Side-chain swaps in an antibody Fv against a DUF6894 protein

The target was a DUF6894 domain-containing protein from Hyphomicrobiales: MPKYRFTTDDGKKVDRGDNPLDFADDKAATDAAQEALADMVHEVLPNGNSVDLTADVEDIAGKKIYHASLKFRGETADEGRARAAQLDAEADAAVDAVAKALDPDRNKTPN

The starting Fv, numbered sequentially along each chain, was: VH: QVQLVQSGAEVKKPGASVKVSCKAFGYRFTTYSIHWVRQAPGQGLEWVGWINPQLGTTNYAQKFQGRVTMTRDTSISTAYMELSRLRSDDTAVYYCARSGWIRRRLNIWGQGTMVTVSS VL: DIQMTQSPSSVSASVGDRVTIACRASESVGSRLNWYQQRPGKAPQLLIYAASRLASGVPSRFSGSGSGTDFTLTINSLQPEDFATYYCQQHSSSSVTFGGGTKLEIK

The predicted pose of the binder on its target:
């Protein structure tokens, strides 16, 4: 019977499964990893706007078989407008920095 | 939604066997373990064992080795626990409960099945 | 098998009190410890998993702490619905072991 090891990370705690688990094949093991991610979503939401969840599968020899992740990001419309405004400001600052770098007068006043 | 529904109460004589069923609803039956846990009247929880529904493999508490048999029928999403050579101290409520293999916790429980063993 | 010892076996308390229940494992279980609540006549319900994480829908007045061999369940500001029996449970090995339970009674 094939054996597999699983490691999960819910953004707060990494759980390394020390005990190998029996599954019929790689597909069954990767399905179990996906179900574990679904369970983690139910446990961590609706608590916050940023969650990074991972599950990793190895065979008994330590060969990496599968990596899966779920990334959740939420924002209010106001937060989205603030983020868009910040990106516009950063773009404007980059344009200004290029304009300053190209200014022929920049090199005239060595101190 | 996700639930486990168990068979009804049983009354048995010492020396008989009992088989309790646990039907799963609302999830993929073969990707989770099913545990059996019993509770004698006024007593605490006692783990009997688990079954892997995909493989049919089992792990029994040492106390029940040789008397318990856990099986399943994946076509009807149902797990079974059979306890043989019953004696009066087997009188208990028998629960089935679902656990993830990786995220191990008994988060879904059946309603329990009362098994009474009396002469 | 890993033995789980709970203390106290029973405790009397009033609504609004803070209660602490202890669980000790005979060998290290890391953080692989769960807590269950069982109201009279009902199936147990998962309360805390991974030693300190609240299960879905569990009020924040419940908290768990500890790792290795020594674990604590704390209930802040007891409510009438909290009068129940509490069990710890280890899953460090392929076998499962429950503590003997702690019955929380209204004073």
């Amino acid at each position: 019977m094939p054996k597999y090891r699983f490691t999960t990370d819910d953004g707060k705690k990494v759980d390394r499964g020390d005990n190998p688990l029996d599954f019929a094949d790689d597909k069954a093991a990767t399905d179990a990893a996906q179900e574990a991610l679904a369970d983690m979503v139910h446990e961590v939401l609706p608590n916050g706007n940023s969650v990074d969840l991972t599950a990793d599968v190895e065979d008994i020899a330590g060969k990496k078989i599968y990596h899966a992740s779920l990334k959740f990001r939420g924002e209010t419309a106001d937060e989205g407008r603030a983020r868009a405004a910040q990106l516009d400001a950063e773009a404007d600052a980059a344009v200004d920095a290029v304009a300053k770098a190209l200014d022929p007068d920049r090199n005239k006043t060595p101190n | 939604q996700v639930q486990l529904v168990q068979s009804g109460a049983e009354v048995k004589k010492p020396g008989a066997s009992v088989k309790v069923s646990c039907k799963a609803f609302g999830y993929r039956f073969t990707t989770y373990s099913i545990h059996w846990v019993r509770q004698a009247p006024g007593q605490g929880l006692e783990w009997v064992g688990w079954i892997n529904p995909q493989l049919g493999t089992t792990n029994y508490a040492q106390k029940f080795q040789g008397r318990v048999t856990m099986t399943r029928d994946t076509s009807i999403s149902t797990a079974y626990m059979e306890l043989s050579r019953l004696r009066s101290d087997d009188t208990a409520v028998y629960y089935c409960a679902r656990s993830g293999w990786i995220r191990r916790r008994l988060n879904i429980w059946g309603q329990g099945t009362m098994v009474t063993v009396s002469s | 098998d890993i033995q789980m010892t709970q203390s106290p076996s029973s405790v009397s308390a009033s609504v609004g009190d803070r209660v602490t229940i202890a669980c000790r494992a005979s060998e290290s279980v890391g953080s692989r410890l769960n807590w269950y609540q069982q109201r009279p006549g009902k199936a147990p319900q998962l309360l805390i998993y991974a030693a300190s994480r609240l299960a879905s829908g569990v009020p924040s007045r419940f908290s768990g702490s500890g790792s290795g061999t020594d674990f604590t369940l704390t209930i802040n500001s007891l409510q009438p619905e909290d009068f129940a029996t509490y069990y710890c449970q280890q899953h460090s090995s392929s076998s499962v072991t429950f503590g003997g339970g702690t019955k929380l009674e209204i004073k």

All structures and effects on binding described here came from computational prediction, not from experiment.

The first variant, VH I102F + VL Y49F, ranked lower than the starting design. VH I102, in CDR-H3, had nestled against target F6, A32 and A36, while the framework residue VL Y49 had hydrogen-bonded to target E43. Phenylalanine adds bulk at the first site and removes a hydroxyl at the second, but the modelled complex was too uncertain to reveal new contacts.

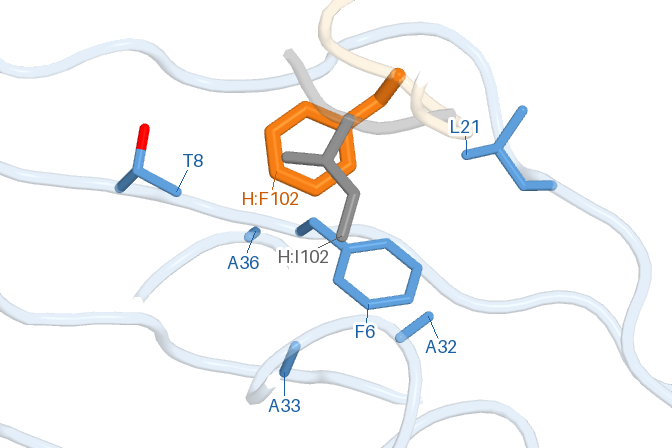
VH I102F near target F6, A32 and A36, with the old side chain gray, the new one orange and target residues blue. Each close-up shows one of several predicted models, with close polar atoms joined by dashes; a bond that most other predictions lack is treated as absent in the text.

VH I102F alone also came out behind in the prediction. Again the Fv could not be placed reliably, so this swap was enough to cause a setback. The small nonpolar patch around the target's two helical alanines may have lacked room for a ring.

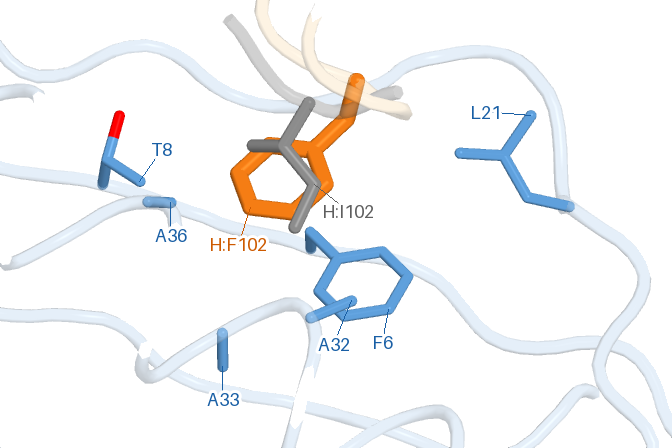
VH I102F beside target F6, A32 and A36.

With VH I102M, computed binding went down. No dependable binding geometry emerged, although methionine is flexible and hydrophobic. Taken with the phenylalanine result, this suggested that the patch favored the compact, branched shape of isoleucine, which was retained.

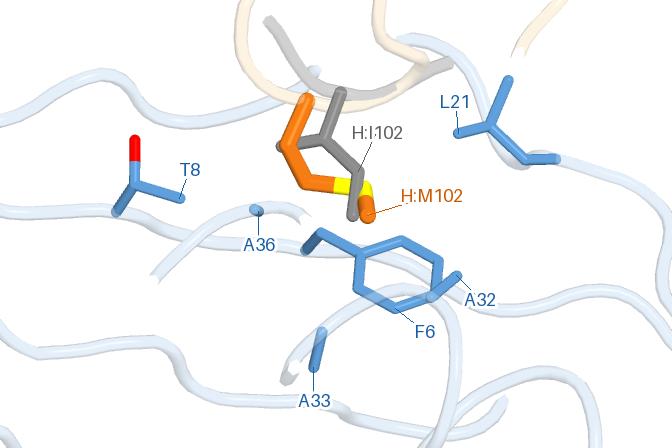
VH I102M beside target F6, A32 and A36.

VL R53E ranked about level with the start and was not adopted. The CDR-L2 arginine had formed a salt bridge with target D10, whereas glutamate only grazed target K12 and K13. A new hydrogen bond from VL S52 to target K13 may have offset the loss.

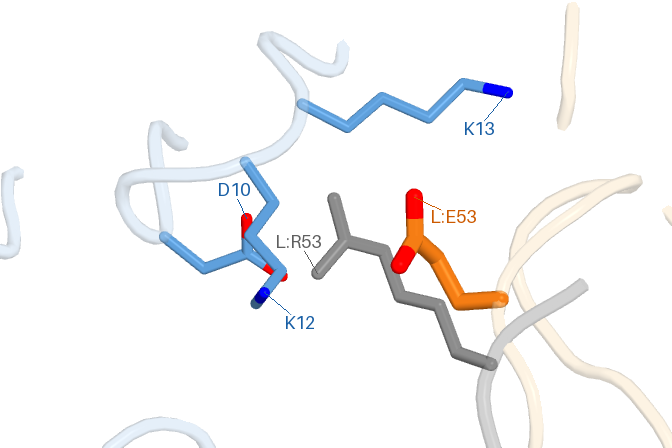
VL R53E with target D10, K12 and K13.

VH L55F was inferior by the score. In CDR-H2, leucine had rested against the target loop residues M1, D22 and A24. Phenylalanine kept M1 and A24 but lost D22, perhaps because a flat ring followed this surface less closely.

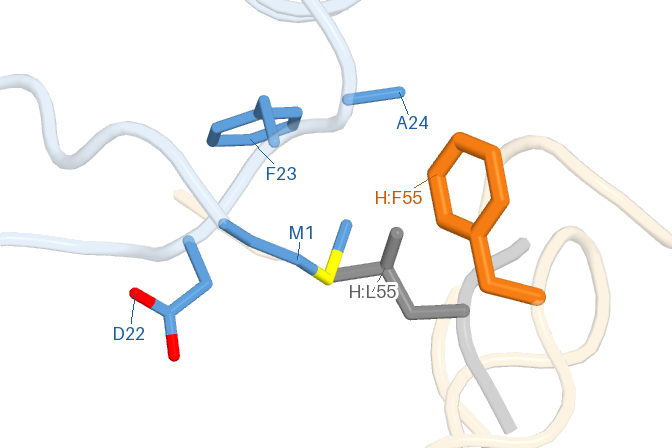
VH L55F among target M1, D22, F23 and A24.

VH W101F left computed binding essentially unchanged, and the start remained the running best. The CDR-H3 tryptophan had leaned on target L21, which phenylalanine scarcely reached. A smaller aromatic ring was apparently adequate here.

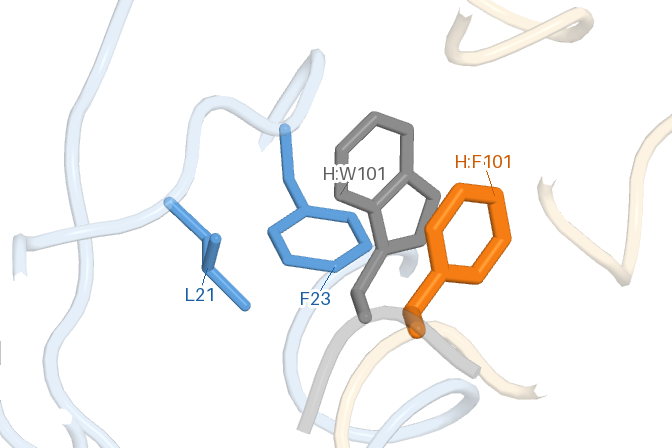
VH W101F near target L21 and F23.

VL A50W ranked higher and became the running best. Alanine in this CDR-L2 position had only brushed target K13. Tryptophan lay against the target strand residues K13 and D15, with a backbone hydrogen bond to K13. Elsewhere, target D18 gained a salt bridge with VH R104, packing from VL R32 and a backbone hydrogen bond from VL S93, while VL S92 lost its bond to target N19. The benefit could have come from covering the strand, from these wider adjustments, or from both.

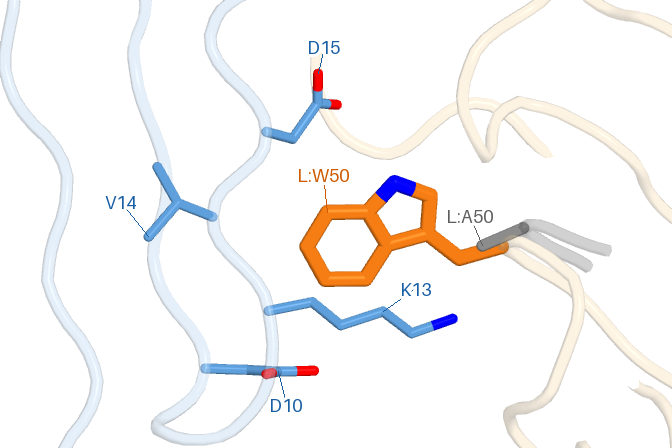
VL A50W with target D10, K13, V14 and D15.

VL S92H made no appreciable difference to the ranking and was set aside. The CDR-L3 serine had been in marginal contact with target D18, and histidine made a backbone hydrogen bond to target N19. The recently gained D18 contacts disappeared, suggesting an even trade between ways of holding this loop.

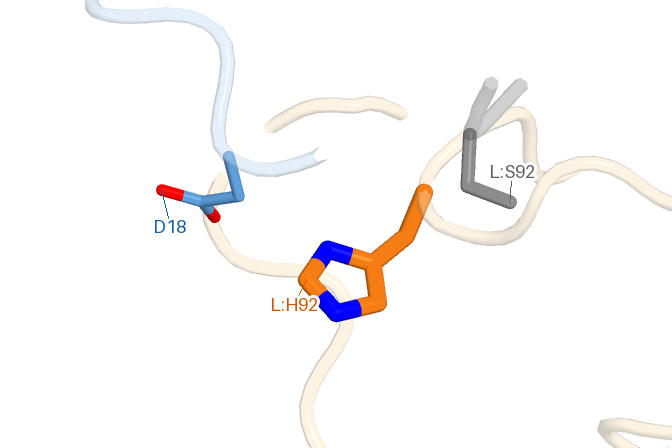
VL S92H near target D18.

VH R105K was predicted to stabilize the complex and was carried forward. Arginine in this CDR-H3 position had lain against target E43 and formed a salt bridge with it. Lysine bridged to both D39 and E43, a turn apart on the target helix. Since the charge was unchanged, the gain probably reflected better placement between the carboxylates.

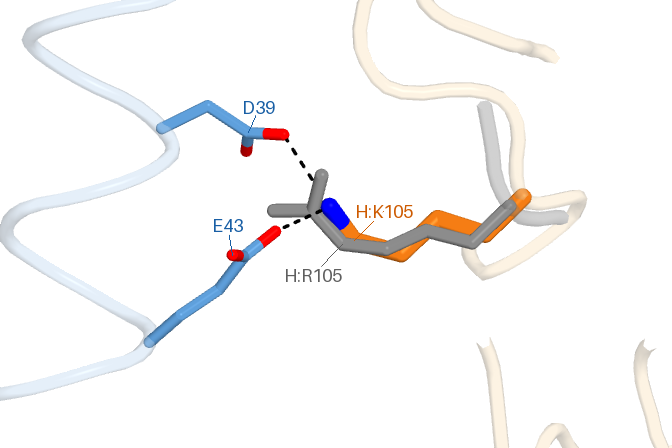
VH R105K with target D39 and E43.

The reversion VL W50A ranked about the same as the running best, so tryptophan stayed. Alanine gave up the packing against target K13 and D15, and contacts with target D18 and T8 were lost elsewhere, but VH R103 gained a salt bridge to target D39. That bridge may have compensated. The tryptophan seemed to matter less once VH K105 was present.

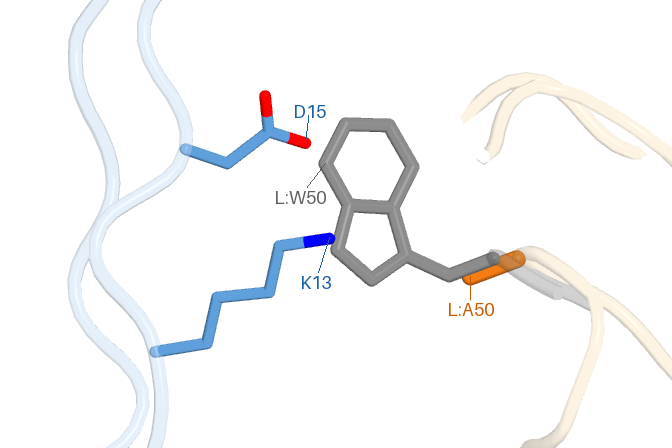
VL W50A beside target K13 and D15.

VL Y49W came out neither ahead nor behind and was not kept. Tryptophan still lay against target E43 but lacked tyrosine's hydrogen bond. VH Y32 gained a hydrogen bond to target D39, while VH L55 and VH W101 lost contact with target F23, changes that may have cancelled out.

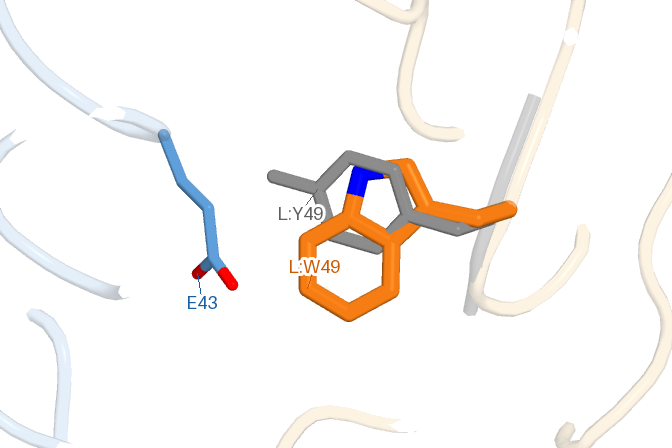
VL Y49W next to target E43.

VL Y49K + VL A55L came out ahead in the prediction, and both swaps entered the running best. Lysine preserved the packing against target E43 and replaced the hydrogen bond with a salt bridge. VH R103 also gained a bridge to target D39 while losing its bond to target T8. Neither residue at VL position 55 made lasting contact with the target. Extra positive charge beside the acidic helix was a plausible explanation, but neither swap was tested alone.

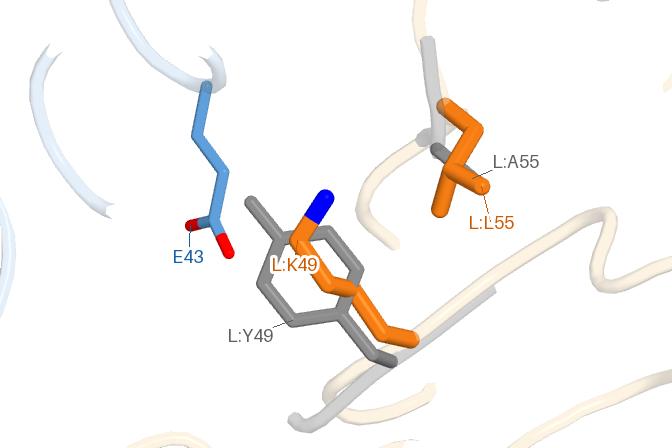
VL Y49K + VL A55L, shown with target E43.

VH W101L sent computed binding sharply down. In the running best, tryptophan rested against target F23, whereas leucine hardly reached either F23 or L21. The salt bridge from VH R28 to target D31 also vanished, as did the packing of VH R103 against target D39. Because phenylalanine had been tolerated earlier, this position appeared to need an aromatic face, though the two swaps were made in different backgrounds.

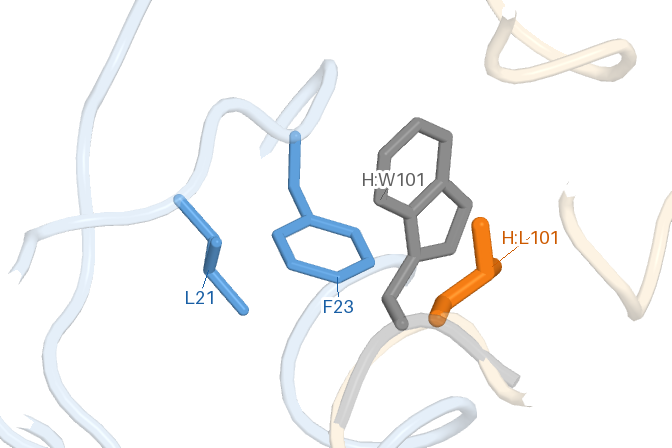
VH W101L near target L21 and F23.

VL R53S was predicted to destabilize the complex. Serine lost the salt bridge to target D10 and found no consistent partner. Glutamate had earlier lost the same bridge without penalty, possibly because its charge suited the nearby target lysines, an advantage that a short neutral side chain would lack.

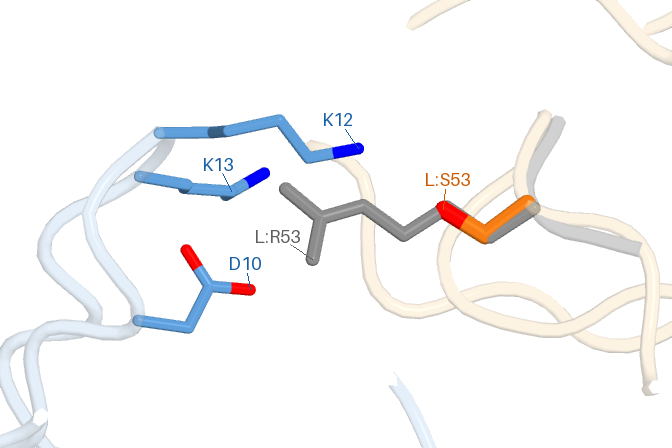
VL R53S with target D10, K12 and K13.

VL S31D was roughly equal by the score, leaving the running best in place. The CDR-L1 serine had only skimmed target K13, and aspartate formed a salt bridge with it. However, VH R103 exchanged its bridge to target D39 for a hydrogen bond to target T8, and VH Y32 shifted its packing from target E35 to D39. One ion pair may simply have replaced another.

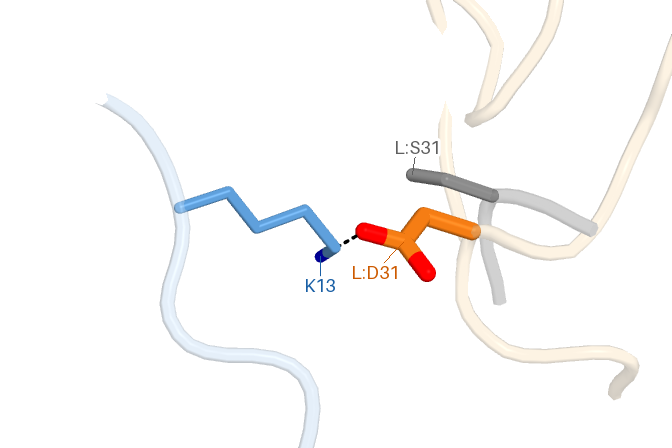
VL S31D next to target K13.

VH T31Y + VL S92Y ranked lower. In CDR-H1, tyrosine kept threonine's contact with target E35 and added packing and a hydrogen bond to target D31. VL Y92 made a backbone hydrogen bond to target N19, where serine had just reached D18. Meanwhile, VH R28 lost its salt bridge to target D31, and VH Y32 its packing against target E35. These losses may have outweighed the gains, but the decline could not be assigned to either swap.

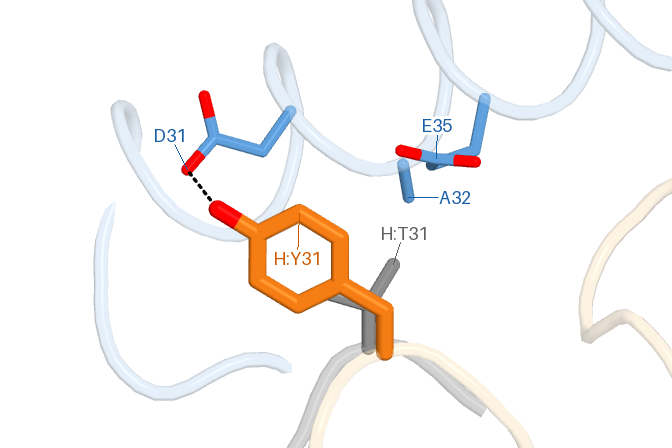
VH T31Y beside target D31, A32 and E35.

The overall best design carried VH R105K + VL Y49K + VL A50W + VL A55L: VH: QVQLVQSGAEVKKPGASVKVSCKAFGYRFTTYSIHWVRQAPGQGLEWVGWINPQLGTTNYAQKFQGRVTMTRDTSISTAYMELSRLRSDDTAVYYCARSGWIRRKLNIWGQGTMVTVSS VL: DIQMTQSPSSVSASVGDRVTIACRASESVGSRLNWYQQRPGKAPQLLIKWASRLLSGVPSRFSGSGSGTDFTLTINSLQPEDFATYYCQQHSSSSVTFGGGTKLEIK

It ranked far higher than the start, and its interface was predicted with moderate confidence.

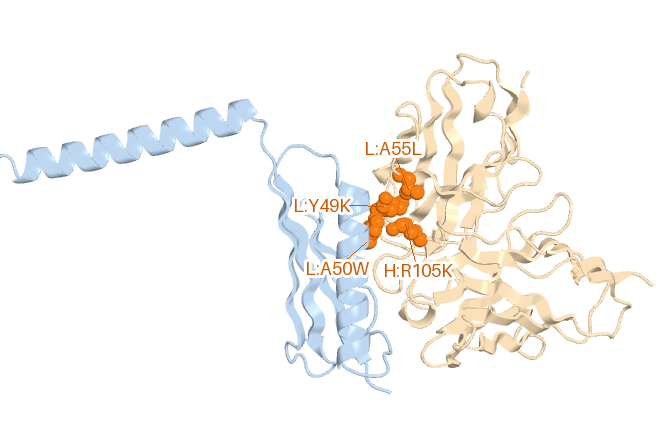
The final complex, with the target pale blue, the Fv pale orange and side chains that differ from the start as orange spheres.

For this target, the predictions favored a closely fitted nonpolar contact surrounded by positive charge. The nonpolar part called for branched isoleucine at VH 102 against target F6, A32 and A36, an aromatic ring at VH 101 near target F23, and leucine at VH 55 against target M1 and D22 to A24. Target D39 and E43 were best matched by VH R103 and VH K105, with VL K49, introduced alongside VL L55, also reaching E43. VH R28, VH R104, VL R32 and VL R53 paired with target D31, D18, D15 and D10, respectively. VL W50 covered target K13 and D15, although its benefit depended on the background.

The predictions disfavored phenylalanine or methionine at VH 102, phenylalanine at VH 55, serine at VL 53, the paired tyrosines at VH 31 and VL 92, and especially leucine at VH 101.